# Fitting an antibody to an acidic face of a methyltransferase domain

How does a binder grip a surface rich in carboxylates? Water solvates these groups well, so covering them carries a cost that charged or hydrogen-bonding partners must repay. This is the problem posed by the site on the methylated-DNA-[protein]-cysteine S-methyltransferase DNA binding domain-containing protein from an Acidimicrobiaceae bacterium, where acidic side chains lie among short helices, loops and nonpolar patches.

Target sequence: MAVVLNSLESGDVVTYGEVAEEAGYPQCARAVGNFLKRNPGFPWWRVVNSRGRLTPRHEAKQELLLRGEGVTVDHGHVVGMRPR

Starting antibody Fv: VH: QVQLVQSGAEVKKPGASVKVSCKASGYTSPFYTIHWVRQAPGQGLEWMGTIRRPRGETNYAQKFQGRVSMTRDTSTSTVYMELSSLRYEDTAVYYCARFLFYDGGDDDPGSNEGFGYWGQGTLVTVSS VL: QSVLTQPASVSGSPGQSITISCTGTSSDVGNYNGVSWYQQHPGKAPKLMIYEVSKRPSGVSSRFSGSKSGNTASLTISGLQAEDEADYYCFSRAAEGVYVFGGGTKLTVL

Predicted starting complex, target first:
């Protein structure tokens, strides 16, 4: 998980499922969320759900960080995400 | 460390297409978001566009809309830039580059937008 | 496509300080905290000297510093040395997912 998260650059947006699949653990999207909760120092704001929804209880901060990277956020969702 | 290795120099005629590759080495997977930058002889740097991981979404500079196509091969960690309908003014060195990684130690997580990694460049010459 | 304005050339003597300007608009340089600067010697790929307006990547001399005021970013080189003779480019986001370089500045060390 750490290798995948550390490969993201400014302006990248990924889903929890995409991180899990790329790390070799398909269908383990919840494990990515748990990893991010337990481990500070990763670019957690670049990770959203499959519909582009921001992290519950952190939406305002995440939106600010994403907008700072030139990512469009509308009503708590990253614009242009494709449903999984 | 991370290296971006590009395909070799090319000579093309006006009206042809060229496809330049950029492979990230030092990591096995995933492929990286890659920006393409060109430089005509004696001229400045010109940003052409970006192909983003993981879905291959692209953004192109307006000047290149309709002539540039950026694609990827995730199995080889390689991205491609194809420029069609070549003109003499397309003679340039074409670079792939990527922004710095987030380093985890800063309280400013959204601002690592600096090209810290560059390919060696690919000279494309358009001549009759 | 927008173009960031840099002086075509600047010059200085060894040991002096020089400043290179990069002027855009409120919609690019003025609204962007990620402005970066690149040094390029002939025949080589550009090298990142400054990012986030004023940060230096590892391995870049503290003689290089950056700042921004309004719509103008600045690169300052103190203690000028012969090897600083190169082309210098600024870089900014121009819109969502769209970026632009400055026109470039040739630095000559006399």
């Amino acid at each position: 998980m750490a290798v995948v998260l550390n490969s993201l650059e400014s302006g990248d947006v990924v889903t929890y499922g995409e991180v899990a699949e790329e790390a070799g653990y398909p269908q383990c999207a919840r494990a990515v969320g748990n990893f991010l909760k337990r481990n500070p120092g990763f670019p957690w704001w670049r990770v959203v759900n499959s519909r582009g929804r921001l992290t519950p209880r952190h939406e305002a901060k995440q939106e600010l960080l994403l907008r700072g990277e030139g990512v469009t956020v509308d009503h708590g969702h990253v614009v242009g995400m494709r449903p999984r | 460390q991370v290296q971006l290795v590009q395909s070799g120099a090319e000579v093309k005629k006006p009206g042809a297409s060229v496809k330049v590759s950029c492979k990230a080495s030092g990591y096995t997977s995933p492929f990286y978001t890659i920006h393409w930058v060109r430089q005509a002889p004696g001229q400045g740097l010109e940003w052409m566009g970006t192909i983003r991981r993981p879905r291959g979404e692209t953004n192109y500079a307006q000047k290149f809309q309709g002539r540039v196509s950026m694609t990827r091969d995730t199995s080889t960690s390689t991205v491609y830039m194809e420029l069609s309908s070549l003109r003499y003014e397309d003679t340039a060195v074409y670079y792939c580059a990527r922004f710095l990684f987030y380093d985890g130690g800063d309280d400013d997580p959204g601002s690592n937008e600096g090209f810290g990694y560059w390919g060696q460049g690919t000279l494309v010459t358009v001549s009759s | 496509q927008s173009v960031l304005t840099q002086p075509a050339s600047v010059s200085g003597s060894p040991g002096q300080s020089i400043t290179i300007s990069c002027t855009g608009t409120s919609s690019d340089v003025g609204n962007y905290n990620g402005v970066s600067w690149y040094q390029q010697h002939p025949g080589k790929a550009p090298k990142l000297m400054i990012y986030e307006v004023s940060k230096r990547p590892s391995g870049v001399s503290s003689r290089f510093s950056g700042s921004k005021s309004g719509n103008t970013a600045s690169l300052t080189i103190s203690g000028l040395q012969a090897e600083d003779e190169a082309d210098y480019y600024c870089f900014s986001r121009a819109a969502e997912g769209v970026y632009v370089f400055g026109g470039g500045t040739k630095l000559t060390v006399l």

Binder residues carry HC for the heavy chain or LC for the light chain, numbered sequentially along each chain, and residues without a prefix belong to the target. Each design is made from the running best and compared with it. All structures and outcomes here are computed predictions, untested by experiment.

## Design 1

My colleague thinks HC F101M/LC G97N binds more poorly than the starting design. Is that the prediction?

No, it is predicted to bind more strongly. In CDR-H3, HC Phe101 packs against Asn6 and Ser7 on the target's first helix, whereas the slimmer, flexible methionine keeps only Asn6. In CDR-L3, LC Gly97 grazes Gly70, and the asparagine finds no lasting partner.

Elsewhere, HC Ser29 and HC Phe31 engage Glu22 and HC Phe99 reaches Ser10, while LC Arg93 and LC Glu96 give up hydrogen bonds to the backbone of Gly68 and Thr72, respectively. The gain may come from this resettling, but neither edit can be credited alone. Both are carried forward in the new running best.

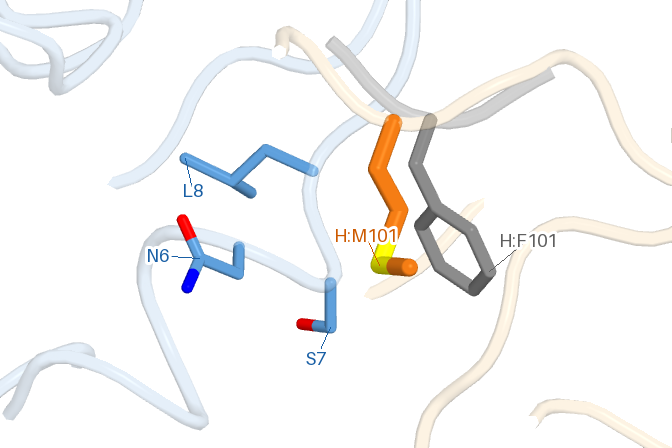
HC F101M beside target Asn6, Ser7 and Leu8, with the old side chain gray, the new one orange and target residues blue. The close-ups each come from a single predicted structure, whose polar contacts are dashed; some don't hold up in repeat predictions, and the text doesn't count them.

## Design 2

Frankly, is HC T33G bad news for binding?

Yes, predicted binding suffers badly. HC Thr33, in CDR-H1, packs against Glu9 and hydrogen-bonds to Asp12. Glycine offers a backbone hydrogen bond to Glu9 but has nothing for Asp12. HC Arg52 also loses Gly11, and HC Arg53 loses Ser7 and Leu8, although HC Phe31 gains nonpolar contacts. The threonine probably both satisfies a carboxylate and helps position the neighboring arginines.

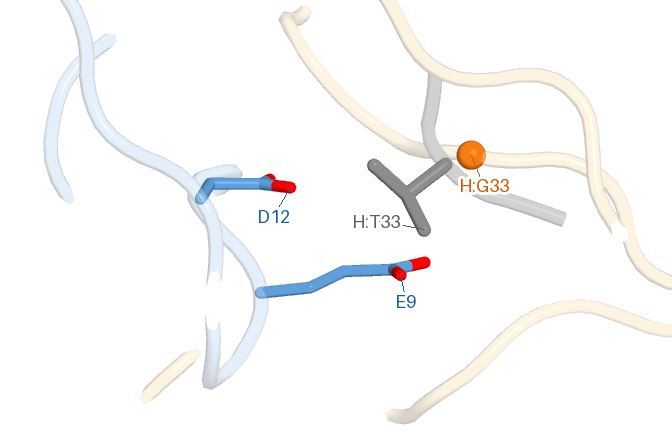
HC T33G with target Glu9 and Asp12.

## Design 3

If HC F99Y/G104N were built, would it beat the running best at binding?

Probably not, as it is predicted to fall far short. In CDR-H3, HC Phe99 lies against Glu9 and Ser10 and hydrogen-bonds to Glu9 through its backbone, while HC Gly104 only brushes Gly41. The variant cannot be placed reliably on the target, so its contacts are unknown. The added hydroxyl may crowd a snug site, or the loop may need glycine's flexibility.

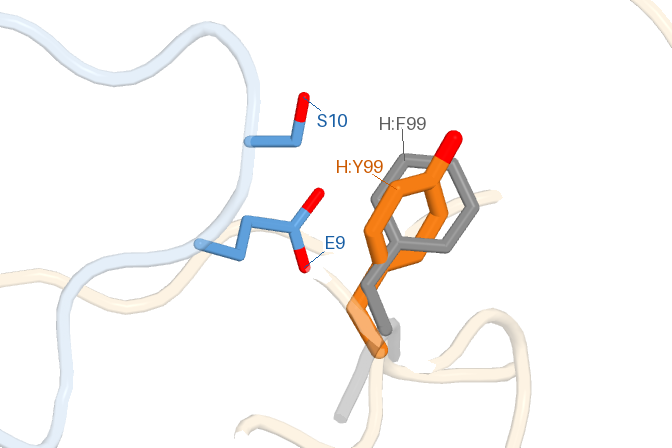
HC F99Y, laid onto the earlier design's pose, with target Glu9 and Ser10.

## Design 4

What impact does HC F99N/LC E96L have on binding strength?

Predicted strength drops sharply. Asparagine at HC 99 still touches and hydrogen-bonds to Glu9, but lacks the ring's contact with Ser10. LC Glu96, in CDR-L3, packs against Gly70 and hydrogen-bonds to Thr72. Leucine preserves the packing but has no polar group for the threonine.

The binder shifts, separating HC Pro109 from Trp45, HC Ser111 from Glu69 and LC Arg93 from Gly70. Either edit could be responsible.

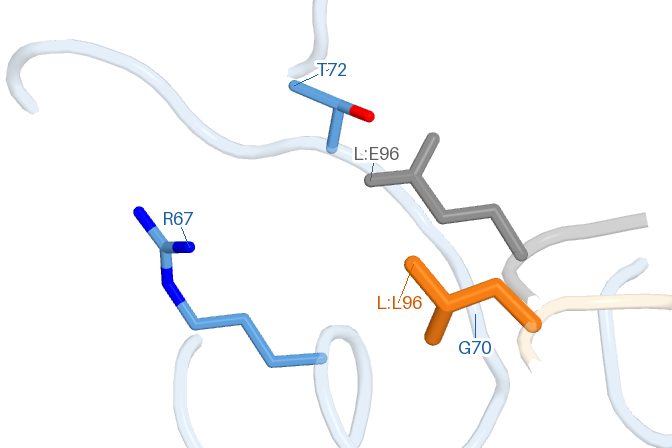
LC E96L with target Arg67, Gly70 and Thr72.

## Design 5

Is HC R53N predicted to be the better binder?

No, it is predicted to be worse. From CDR-H2, HC Arg53 hydrogen-bonds to Ser7, packs against Leu8 and Asp12, and forms a salt bridge with Glu22. Short, neutral asparagine holds none of these. HC Pro30 and HC Phe31 gain contacts nearby, while HC Pro54 leaves Val14 and HC Ser29 loses its bond to Glu22. Arginine's reach and charge both appear useful here.

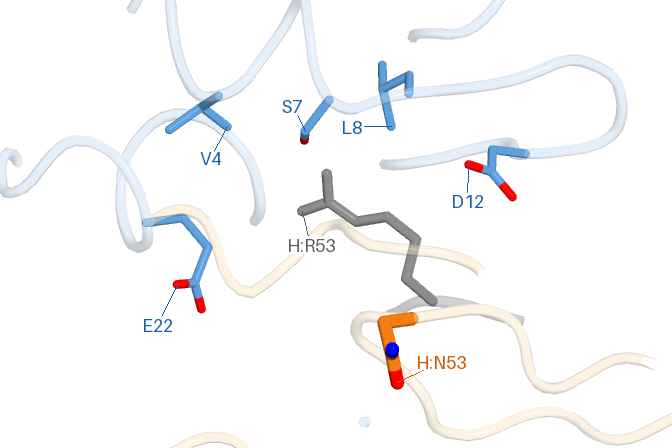
HC R53N with target Val4, Ser7, Leu8, Asp12 and Glu22.

## Design 6

Is my colleague right to expect LC Y99S to bind more poorly than the running best?

Yes, the prediction agrees. LC Tyr99 only skims Ser10, and serine makes no steady contact, so the direct loss is small. The rest of CDR-L3 changes more: LC Arg93 and LC Glu96 leave Gly70, LC Glu96 loses its bond to Thr72, and LC Asn97 takes up Gly70 instead. The ring may brace the loop so that its neighbors meet the target.

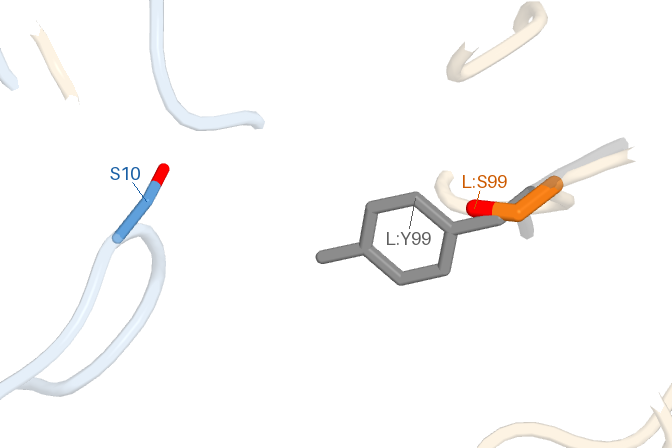
LC Y99S with target Ser10.

## Design 7

Plainly put, does HC Y102M spell trouble for binding?

Yes, predicted binding weakens. HC Tyr102, in CDR-H3, spreads over Gly41, Phe42, Pro43 and Trp45, a largely nonpolar patch. Methionine keeps the rest but misses Gly41. A broad, rigid ring probably suits these proline and aromatic surfaces better than a narrow, flexible chain.

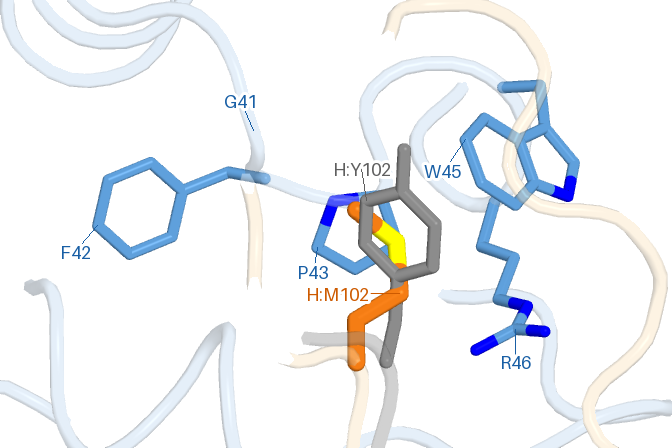
HC Y102M with target Gly41, Phe42, Pro43, Trp45 and Arg46.

## Design 8

Supposing HC F31Q were made, would it outdo the running best?

Most likely, yes, since it is predicted to bind better. In CDR-H1, HC Phe31 rests against Glu22, a poor chemical match for a nonpolar ring. HC Gln31 instead hydrogen-bonds to Glu22 through its own backbone. HC Ser29 loses its bond to that glutamate, while HC Pro30 settles against Val3 and Ser7.

Because the new bond uses the main chain, the benefit may come from a better-seated loop and a more polar neighbor for the acid. The edit is carried forward, and this design becomes the running best.

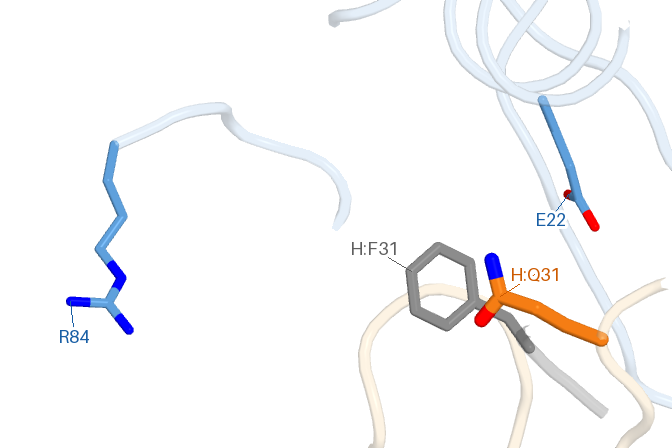
HC F31Q with target Glu22 and Arg84.

## Design 9

How does HC G105K/LC R93F affect binding strength?

Predicted binding is much weaker. HC 105, in CDR-H3, has no stable target contact as either glycine or lysine. LC Arg93, in CDR-L3, hydrogen-bonds to Ser10 and the backbone of Glu69, and packs against Glu69 and Gly70. Phenylalanine retains only Gly70, the binder moves, and LC Glu96 loses Gly70 and Thr72. Losing arginine's hydrogen-bond donors is a plausible cause, though the lysine could also disturb its own loop.

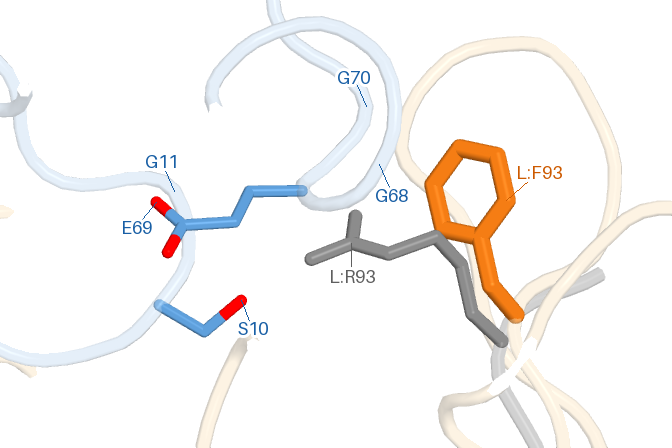
LC R93F with target Ser10, Gly11, Gly68, Glu69 and Gly70.

## Design 10

Does the prediction make HC R53I/G104A the better binder?

No, it comes out far worse. Isoleucine at HC 53 packs against Leu8 and Asp12 but cannot form the salt bridge to Glu22. Alanine at HC 104 makes fuller contact with Gly41 than glycine does. Meanwhile, HC Pro30 loses Val3 and Ser7, and HC Tyr32 also loses Ser7. The missing charge fits the result of design 5, although the alanine may share the blame.

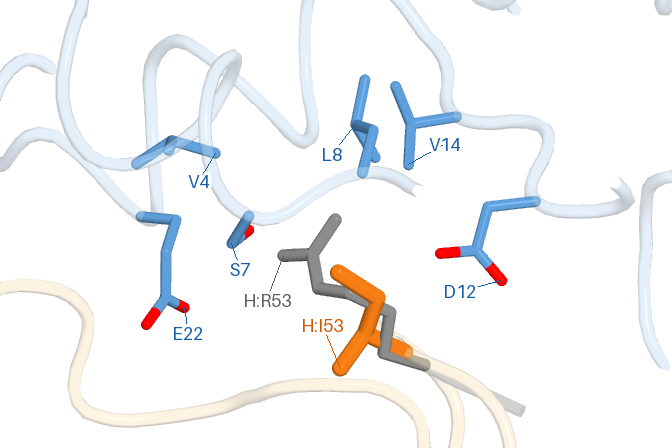
HC R53I with target Val4, Ser7, Leu8, Asp12, Val14 and Glu22.

## Design 11

A colleague expects HC R53F/F99L to bind more poorly than the running best. Would you agree?

Yes, and the predicted gap is large. Phenylalanine at HC 53 touches Val4, Leu8, Val14 and Glu22, but sets a ring where a positive charge meets the glutamate. Leucine at HC 99 preserves the packing and backbone bond to Glu9. HC Pro30 loses Ser7, and HC Ser111 loses Arg46 and Glu69. The edits cannot be separated, but broader nonpolar packing does not rescue this pair.

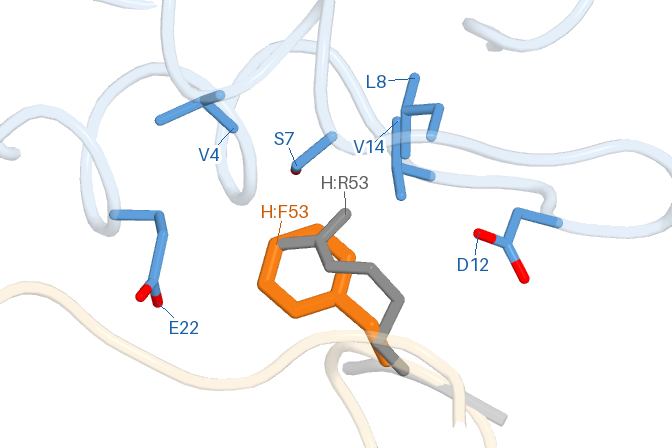
HC R53F with target Val4, Ser7, Leu8, Asp12, Val14 and Glu22.

## Design 12

Honestly, is LC R93Y bad news for binding?

Yes, predicted binding is far poorer. No trustworthy placement emerges, so the tyrosine's contacts cannot be read. This time the edit stands alone, which points to LC Arg93 itself. Its long, flexible side chain links Ser10 with the backbone of Glu69, and a stiff, neutral ring probably cannot do so, even with a hydroxyl.

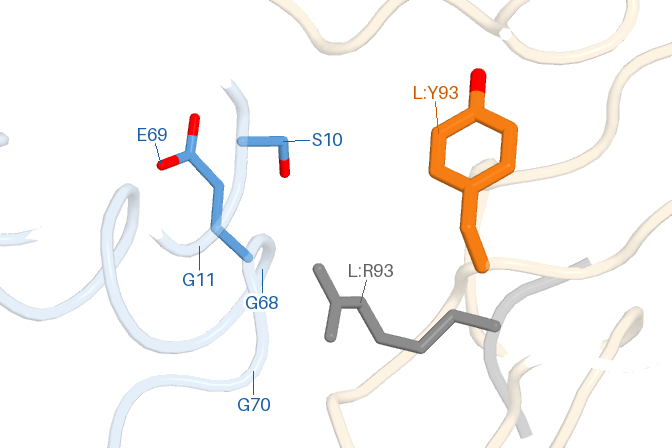
LC R93Y, laid onto the earlier design's pose, with target Ser10, Gly11, Gly68, Glu69 and Gly70.

## Design 13

Were HC R52S/LC E96S built, would it beat the running best?

Probably not, for it is predicted to trail far behind, with its position on the target unresolved. HC Arg52, in CDR-H2, forms salt bridges with Glu9 and Asp12, hydrogen-bonds to the backbone of Ser10 and packs against Gly11. Serine lacks the charge and length for that role. At LC 96 it may likewise be too short to reach Thr72. The arginine looks the greater loss, but this is an inference.

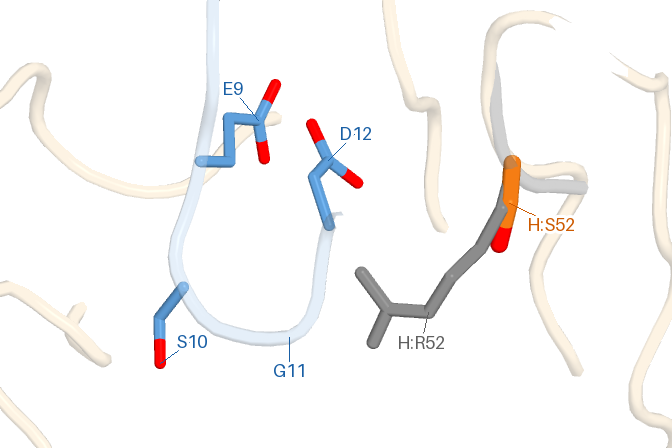
HC R52S with target Glu9, Ser10, Gly11 and Asp12.

## Design 14

What does HC P30A do to binding strength?

Predicted strength is about the same. HC Pro30, in CDR-H1, packs against Val3 and Ser7, while alanine keeps no regular contact. That packing seems dispensable, so it is unlikely to be the main reason for the gain in design 8. The running best keeps its proline.

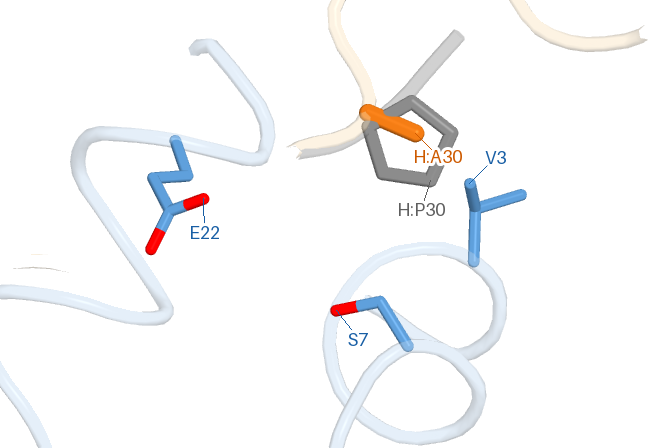
HC P30A with target Val3, Ser7 and Glu22.

## Design 15

Is HC F99L/L100K predicted to be the stronger binder?

No, it is predicted to be much weaker. Leucine at HC 99 again keeps the contacts with Glu9. HC Leu100 hardly meets Glu9, and lysine packs against it without forming a salt bridge. Along CDR-H3, HC Met101 loses Asn6, and HC Ser111 loses Arg46 and Glu69.

The same HC Ser111 losses appear in design 11, which shares HC F99L, hinting that the phenylalanine supports the loop's shape. The lysine's own effect remains unknown.

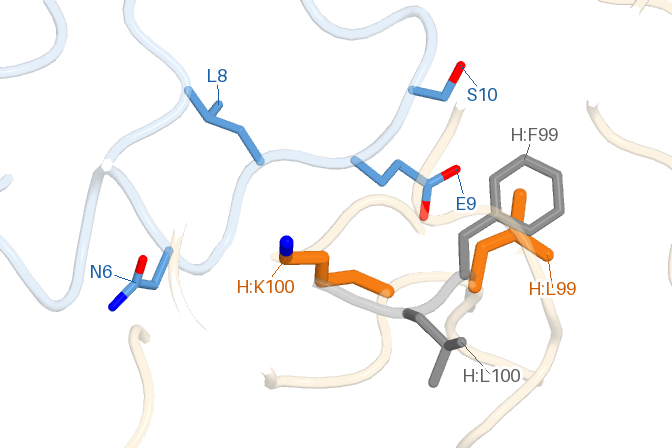
HC F99L/L100K with target Asn6, Leu8, Glu9 and Ser10.

## What this target wants

The best design overall is design 8, carrying HC F31Q/F101M and LC G97N. It is predicted to bind far better than the start, with a confidently modelled interface.

Final sequence: VH: QVQLVQSGAEVKKPGASVKVSCKASGYTSPQYTIHWVRQAPGQGLEWMGTIRRPRGETNYAQKFQGRVSMTRDTSTSTVYMELSSLRYEDTAVYYCARFLMYDGGDDDPGSNEGFGYWGQGTLVTVSS VL: QSVLTQPASVSGSPGQSITISCTGTSSDVGNYNGVSWYQQHPGKAPKLMIYEVSKRPSGVSSRFSGSKSGNTASLTISGLQAEDEADYYCFSRAAENVYVFGGGTKLTVL

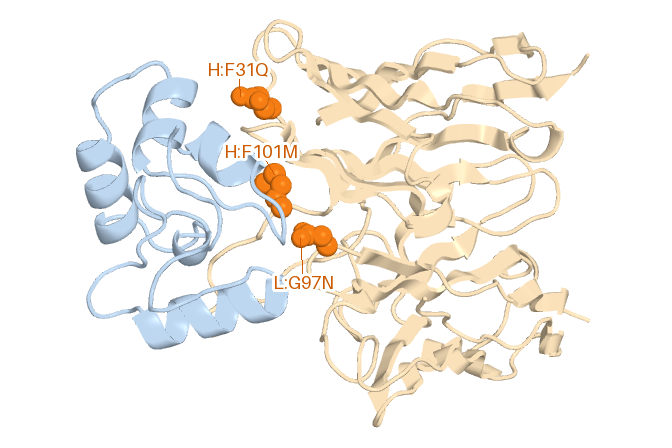
The whole final complex, with the target pale blue, the binder pale orange and side chains that differ from the start as orange spheres.

The predictions favor long, positive side chains and hydrogen-bond donors around the target's acids. HC Arg52 and HC Thr33 serve the loop from Glu9 to Asp12, HC Arg53 pairs with Glu22, and LC Arg93 links Ser10 to Glu69. The model also places HC His35 at Glu9 and HC Arg55 at Glu18, though neither is varied.

They favor tyrosine at HC 102 for the patch around Pro43 and at LC 99 as a likely loop support, and glutamine over phenylalanine at HC 31. HC Phe99 and LC Glu96 look worth keeping, although they are changed only alongside other edits, as are the retained HC Met101 and LC Asn97. HC 30 tolerates alanine.

The predictions argue against trading the interface arginines for short or nonpolar residues, stripping the side chain from HC 33, and removing rings that cover the target or may shape a loop.